Minibinder variants against an SRPBCC family protein

The target was an SRPBCC family protein from the Terrabacteria group.

Target sequence: MHFVQGHVIERRVSEVFAFISDPENLPRWNYYVIGCLKLDASPARVGSTYRLVRKSDTRVFSVTEFKQDSRLVIRFRAPTPPLEIRFTLESTGSGTRLTDEWELRGIAGLVAGFATAPIKRAVGQNLGKLKELLETGRTQLQDGRVERYVSGV

Starting binder sequence: SLFAVAAALYLRLEQVAEILIDLIEEEEKKGKGTKKAKEYKRKLRRAKAMKRVLEKYFKEVEQ

In silico complex, binder last:
Amino acid sequence: MHFVQGHVIERRVSEVFAFISDPENLPRWNYYVIGCLKLDASPARVGSTYRLVRKSDTRVFSVTEFKQDSRLVIRFRAPTPPLEIRFTLESTGSGTRLTDEWELRGIAGLVAGFATAPIKRAVGQNLGKLKELLETGRTQLQDGRVERYVSGV
Amino acid sequence: SLFAVAAALYLRLEQVAEILIDLIEEEEKKGKGTKKAKEYKRKLRRAKAMKRVLEKYFKEVEQ
């Protein structure tokens, strides 16, 4: 399982990155996520670790790359499969091009190829909620939950 | 390898659990405690139990 997809968000790259680089914001645009708790006291950096509570399970991930306004990479660890999620941000004339890459690493990724299309579709819908939330200040998630966002100055 | 097969099965079970959660939430819009919602919740518990078995396996392999 390996896919890439993107959206243009009509907001400054610093604003988009500040929102995305705080994984405690994940429930605000991912309806399957209930909460995300930072397990270390430090500011977000490489090595920061989070507990992700989803409707169906709980996972732990760490930050493996952190480049201000440019890149965030997270990696899930045991006891969950070796998924890596890579966000890349590029400033455009009208806002931010956000690229979201998902990879299940190793041979597990080859065997899990059946999941690529349905997972990519679900992730794309969530990215649409992120775009709407940041651009308009409001989105309604797929489970009916309403999320709000106030753009910073 | 056994790890690769277990990881693929875990993803399948995750998909099943997510479908069941969506079905439960939709069914509960009709009222609480429907027969269908109870059936979906039983299936969800089974899927979660199987995921936990695989999580124990992944934890042991990573030691």
């Amino acid at each position: 399982m390996h896919f890439v997809q993107g959206h243009v968000i009509e907001r400054r790259v610093s604003e988009v990155f500040a929102f995305i680089s705080d994984p405690e914001n994940l429930p605000r645009w991912n309806y399957y996520v209930i909460g995300c708790l930072k397990l270390d006291a430090s500011p977000a950096r490489v090595g920061s670790t989070y507990r992700l509570v989803r409707k169906s399970d709980t996972r732990v991930f760490s930050v493996t790359e952190f480049k201000q306004d440019s890149r965030l990479v997270i990696r899930f660890r045991a006891p969950t499969p070796p998924l890596e999620i890579r966000f890349t941000l590029e400033s455009t004339g009208s806002g931010t091009r956000l690229t979201d890459e998902w990879e299940l690493r190793g041979i597990a990724g080859l065997v899990a190829g059946f999941a690529t299309a349905p997972i990519k579709r679900a992730v794309g819908q969530n990215l649409g909620k992120l775009k709407e939330l940041l651009e308009t200040g409001r989105t309604q998630l797929q489970d009916g939950r309403v999320e709000r966002y106030v753009s910073g100055v | 390898s056994l790890f690769a097969v277990a990881a693929a099965l875990y993803l399948r079970l995750e998909q099943v659990a997510e479908i069941l959660i969506d079905l439960i939430e939709e069914e509960e819009k009709k009222g609480k405690g429907t027969k269908k919602a109870k059936e979906y919740k039983r299936k969800l518990r089974r899927a979660k139990a199987m995921k936990r078995v695989l999580e124990k396996y992944f934890k042991e392999v990573e030691q």

All structures and effects described here were predicted by modelling, and none was measured experimentally.

The first variant changed Ala4 to Met and Glu25 to Lys in the binder's first helix. Ala4 had rested against target Ile107 and Val111, while Glu25 had formed a salt bridge with target Lys55, close to the like-charged Asp143. With these replacements in place, predicted binding was far weaker than for the starting design, which remained the running best. No reliable bound arrangement emerged. Methionine may have crowded its site, or the new lysine may have repelled Lys55.

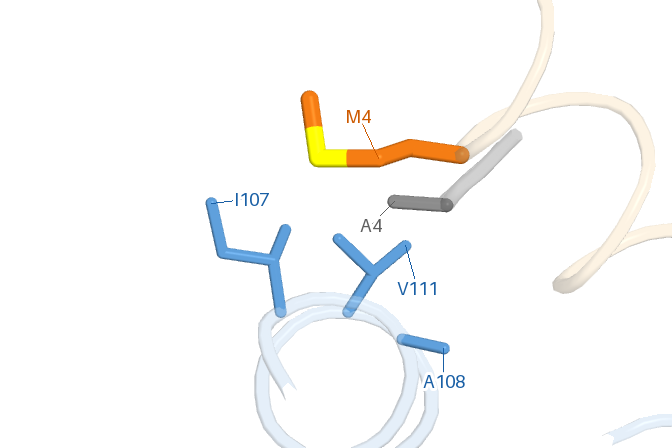
Ala4 to Met, overlaid on the earlier pose by target Ile107, Ala108 and Val111, with the old side chain gray, the new one orange and target residues blue. Here and below, any dashes link polar atoms that lie close in one sampled model; the text follows the consensus of the predictions, so the two can differ.

Binder Asp22 to Glu was paired with Phe58 to Leu in the second helix. Asp22 had hydrogen-bonded to target Tyr31, and Phe58 had lain against the target loop of Pro79, Thr80 and Pro81. Predicted engagement fell far below the running best, and the binder could not be placed with confidence. A longer acid could have misaligned the hydrogen bond, and leucine lacks the flat ring that stacks well on prolines.

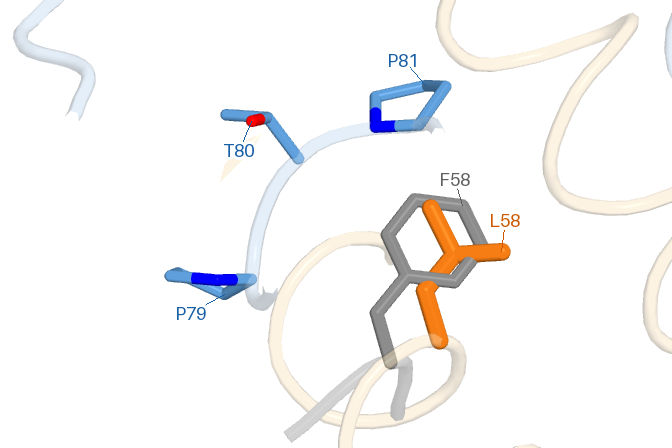
Phe58 to Leu, overlaid on the earlier pose, with target Pro79, Thr80 and Pro81.

Next came binder Leu11 to Phe and Glu55 to Asp. Leu11 had only grazed target Leu104 and Ala112, and Glu55 had leaned on target Pro79. This variant was predicted to be a much weaker binder than the running best. Its position on the target was uncertain, so the cause could not be traced, although the shorter aspartate may have offered less surface to Pro79.

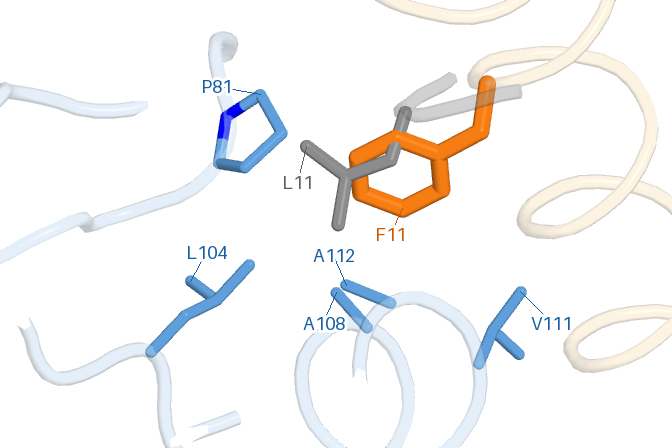
Leu11 to Phe among target Pro81, Leu104, Ala108, Val111 and Ala112.

Another variant combined binder Asp22 to Ile with Glu25 to Ser, replacing the acids that had met target Tyr31 and Lys55. Following these replacements, the modelled complex showed severely impaired binding, and both were dropped. No dependable pose was found. An isoleucine side chain cannot hydrogen-bond and serine cannot form a salt bridge, so two neighbouring polar anchors were probably lost together.

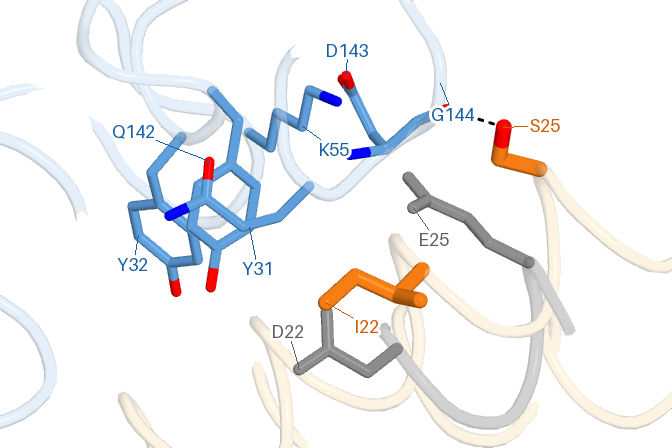
Asp22 to Ile and Glu25 to Ser near target Tyr31, Tyr32, Lys55 and Asp143.

Binder Gln15 to Glu was tried with Glu18 to Thr. Gln15 had brushed target Phe114, Ala115, Pro118 and Ile119. Glu18 had lain against target Tyr32, sharing a backbone hydrogen bond with it, and had paired with target Arg54. The complex was predicted to form less readily than with the running best, and its geometry was uncertain. Threonine may have been too short to cover Tyr32, while Glu15 would have brought charge to a largely nonpolar patch.

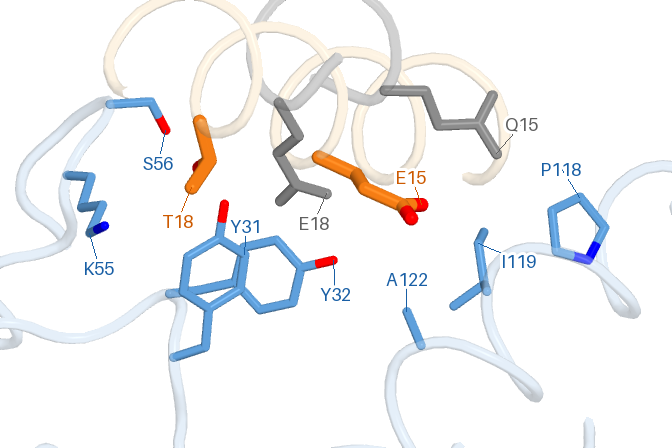
Glu18 to Thr and Gln15 to Glu near target Tyr32, Lys55, Pro118 and Ile119.

Binder Glu14 to Ala was combined with Gln15 to Asn. Glu14 had bridged to target Arg54 and Arg59 while sitting near the acidic Asp57, and Gln15 had skimmed the helix around target Pro118. With both in place, predicted binding was about the same, and the running best was retained. Ala14 made only light contact with target Ser56, Asp57 and Arg59, as did Asn15 with Pro118, Ile119 and Ala122. The lost salt bridges may have been offset by reduced repulsion, since Glu14 was gone and binder Lys51 no longer lay near the two arginines.

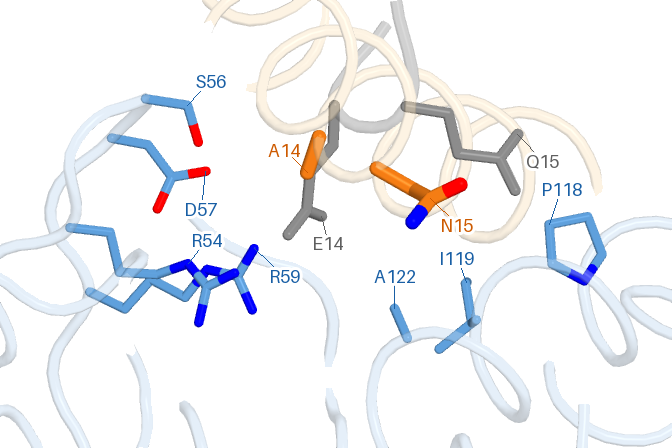
Glu14 to Ala and Gln15 to Asn with target Arg54, Asp57, Arg59, Pro118 and Ile119.

Binder Ile21 to Glu was then paired with Phe58 to Leu. Ile21 had nestled among target Tyr32, Lys55 and Ser56, and Phe58 had covered target Pro79 through Pro81. Modelled engagement was greatly reduced relative to the running best, with no trustworthy placement. Partly burying a charge at position 21 could have been costly. Leu58 had now appeared in two poor variants, casting suspicion on it without isolating its effect.

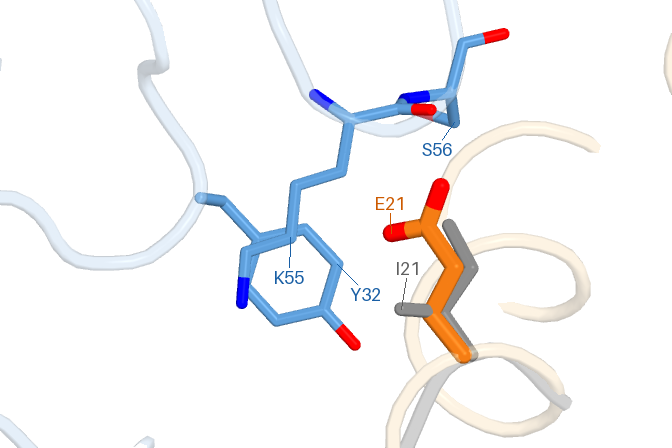
Ile21 to Glu, overlaid on the earlier pose, with target Tyr32, Lys55 and Ser56.

The following variant changed binder Ala7 to Val and Glu14 to Asp. Ala7 had touched target Pro81, and Glu14 had paired with target Arg54 and Arg59. It was predicted to be a much stronger binder and became the running best. Val7 reached target Ala108 and Val111, while Asp14 kept both salt bridges and remained near Asp57. Valine plausibly filled a hydrophobic gap, and the shorter acid may have held the arginines with less loss of flexibility, but their contributions could not be separated.

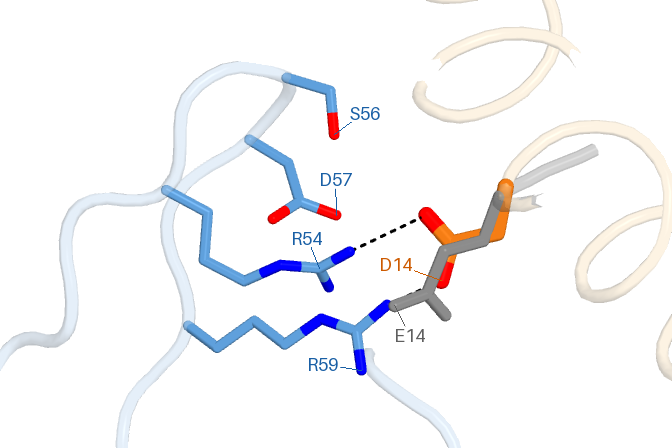
Glu14 to Asp with target Arg54, Ser56, Asp57 and Arg59.

On this background, binder Tyr10 to His was tried with Glu62 to Arg. Tyr10 had rested on target Pro81, and Glu62 had just reached target Ala78. Following these replacements, predicted binding was impaired, and neither was kept. His10 touched target Thr80 and Pro81, and Arg62 still only grazed Ala78. The contacts did not explain the decline, though a smaller, more polar ring might have suited the proline less well.

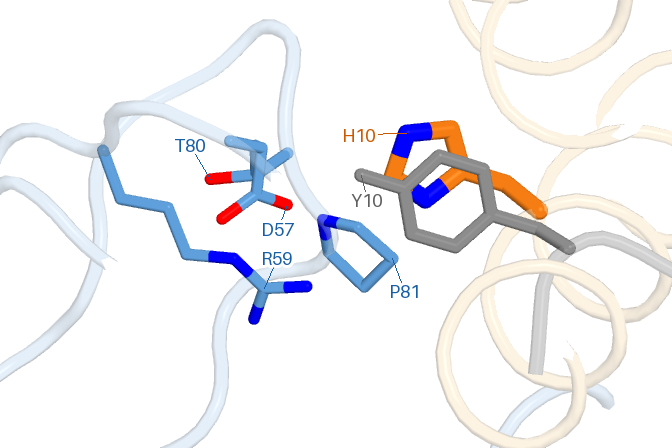
Tyr10 to His near target Asp57, Arg59, Thr80 and Pro81.

Binder Glu18 to Lys came with Ile19 to Thr. Glu18 had contacted target Tyr32 and formed a salt bridge with Arg54, whereas Ile19 had no lasting target contact. The complex was predicted to form more readily, making this the running best. Lys18 preserved the packing and backbone hydrogen bond with Tyr32, despite placing a positive charge near Arg54, and Thr19 stayed off the interface. Elsewhere, binder Ala4 gained contacts with target Ile107 and Ala108, and binder Val7 with target Pro81. Better seating of the helix may have outweighed the lost salt bridge.

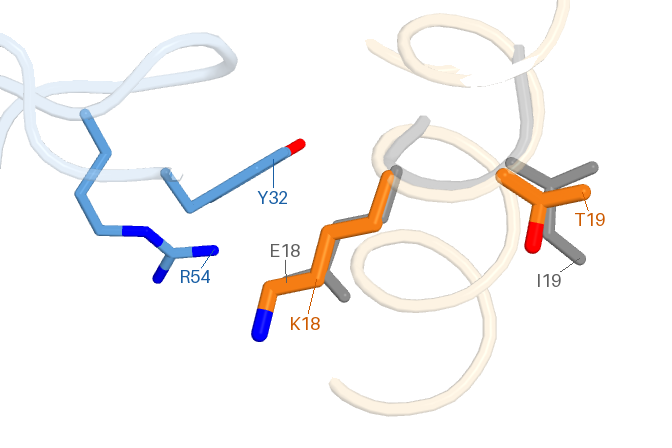
Glu18 to Lys and Ile19 to Thr, shown with target Tyr32 and Arg54.

Binder Asp14 to Glu, a reversion, was paired with Gly33 to Asn in the binder's loop. Asp14 had engaged target Arg54 and Arg59, and Gly33 had lain away from the target. With these in place, predicted binding was far weaker than for the running best. Glu14 bridged only to Arg59, Asn33 made no steady contact, and the contacts just gained by binder Ala4 and Val7 disappeared. The longer acid may have shifted the helix, although losing a flexible loop glycine could also have mattered.

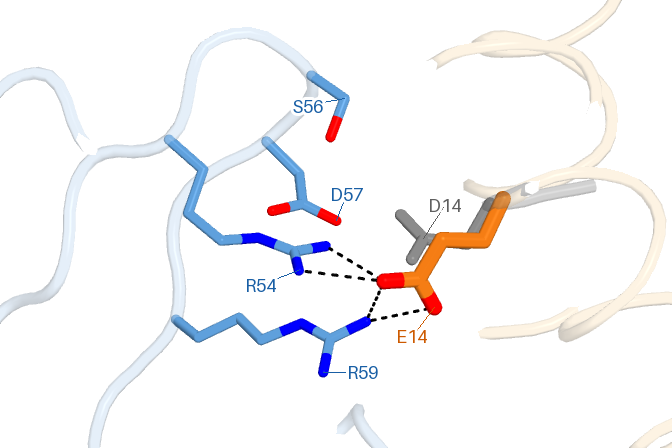
Asp14 to Glu with target Arg54, Ser56, Asp57 and Arg59.

Binder Tyr10 to Trp was combined with Asp14 to Leu. Tyr10 had sat on target Pro81, and Asp14 between target Arg54 and Arg59. Predicted engagement dropped far below the running best, and the model settled on no convincing pose. Alanine had been tolerated at position 14 in an earlier variant, so leucine's nonpolar bulk among charged residues was a likelier problem than the missing acid alone.

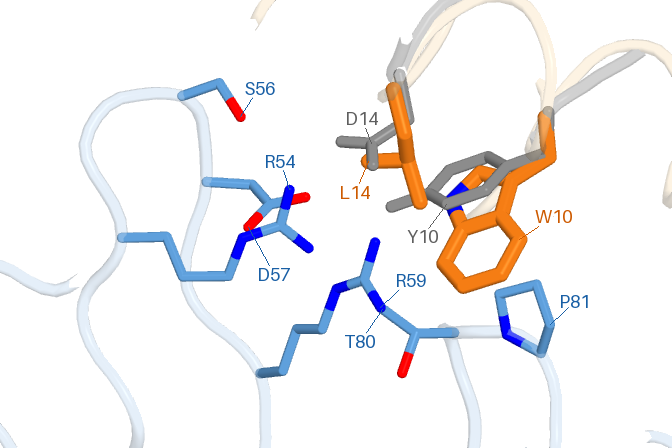
Asp14 to Leu and Tyr10 to Trp, overlaid on the earlier pose, with target Arg54, Asp57, Arg59, Thr80 and Pro81.

Binder Ala4 to Met returned, this time with Glu55 to Tyr. Ala4 had fitted against target Ile107, Ala108 and Val111, and Glu55 against target Pro79, near Asp57. The variant was predicted to be a far weaker binder and was set aside. Tyr55 touched Pro79 and Thr80, but Met4 lost Ala108, and binder Val7 lost target Pro81. Methionine may have wedged the helices apart, consistent with the earlier Met4 variant, though the tyrosine could have contributed.

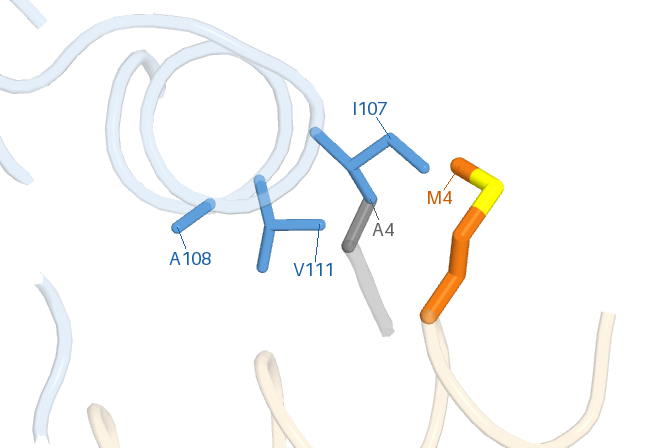
Ala4 to Met against target Ile107, Ala108 and Val111.

Binder Tyr10 to Trp was next paired with Arg52 to Lys. Tyr10 had contacted only target Pro81, and Arg52 had no consistent partner on the target. Following these replacements, the modelled complex showed improved binding and became the running best. Trp10 spanned target Arg59, Thr80 and Pro81, while Lys52 stayed clear. Arg59 no longer paired with binder Asp14, but it also no longer faced the like charge of binder Lys51. The broader ring was the likelier source of the gain, which further implicated Leu14 in the earlier Trp10 variant.

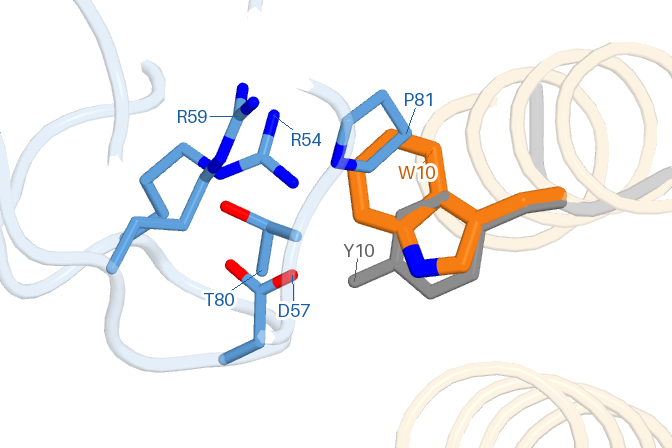
Tyr10 to Trp with target Arg54, Asp57, Arg59, Thr80 and Pro81.

Binder Glu55 to Ala and Glu62 to Leu replaced two acids that had rested on target Pro79 and Ala78, respectively. The complex was predicted to form far less readily than with the running best. The binder adopted a different pose, with Ala55 against target Phe114 and Leu62 among target Met1, Pro81, Leu83, Leu104 and Ile119. Making the second helix more hydrophobic may have let it compete for the surface normally occupied by the first.

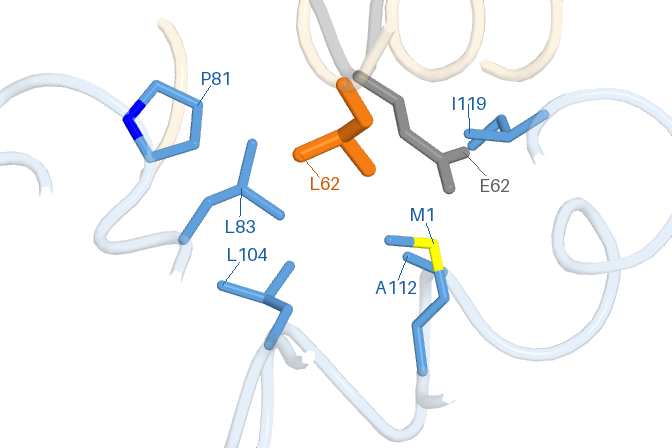
Glu62 to Leu, with the earlier binder overlaid on the new pose, among target Met1, Pro81, Leu83, Leu104 and Ile119.

Binder Leu11 to Phe was revisited alongside Lys32 to Pro. Leu11 had lightly touched target Leu104, Ala112 and Ile119, and Lys32, in the binder's loop, had no stable target contact. With these in place, predicted binding was about the same, so the running best stood. Phe11 pressed against target Met1, Pro81, Leu104 and Ile119, and Pro32 remained off the interface. The added contact brought no evident net benefit, but this tolerance suggested that Asp55 or the different background accounted for the earlier Phe11 result.

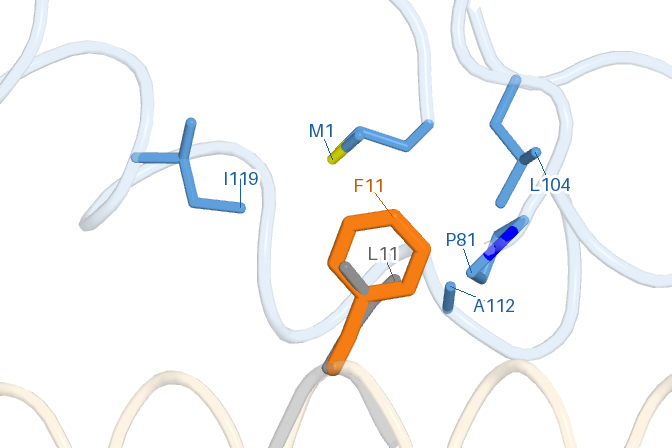
Leu11 to Phe among target Met1, Pro81, Leu104, Ala112 and Ile119.

The best design overall carried Ala7 to Val, Tyr10 to Trp, Glu14 to Asp, Glu18 to Lys, Ile19 to Thr and Arg52 to Lys. It was predicted to bind far better than the starting design, with a confidently modelled interface.

Final binder sequence: SLFAVAVALWLRLDQVAKTLIDLIEEEEKKGKGTKKAKEYKRKLRRAKAMKKVLEKYFKEVEQ

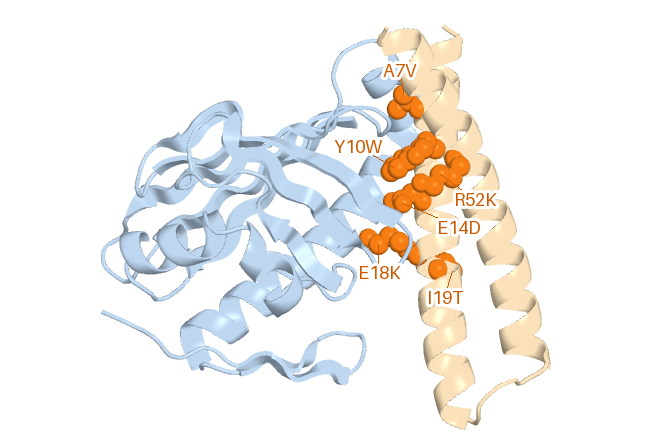
The final complex, with the target pale blue, the binder pale orange and side chains that differed from the start as orange spheres.

Because replacements came in pairs, preferences at single positions remained inferences. The predictions favored small nonpolar residues at binder positions 4, 7 and 8, with alanine, valine and alanine fitting along target Ile107, Ala108 and Val111. They favored aromatic rings at binder positions 10 and 58, where tryptophan and phenylalanine covered the target's Pro79 to Pro81 loop. Binder position 11 accommodated leucine or phenylalanine.

On the polar side, the predictions favored a short acid at binder position 14 near target Arg54, and a long side chain at 18 against target Tyr32. The best design also kept binder Ile21 against target Tyr32, Lys55 and Ser56, and paired binder Asp22, Glu25 and Lys51 with target Tyr31, Lys55 and Asp57, respectively. In the binder, the predictions argued against bulk at 4, leucine at 14 or 58, charge at 21, replacing the acids at 22 and 25, and exchanging Glu55 and Glu62 for nonpolar residues.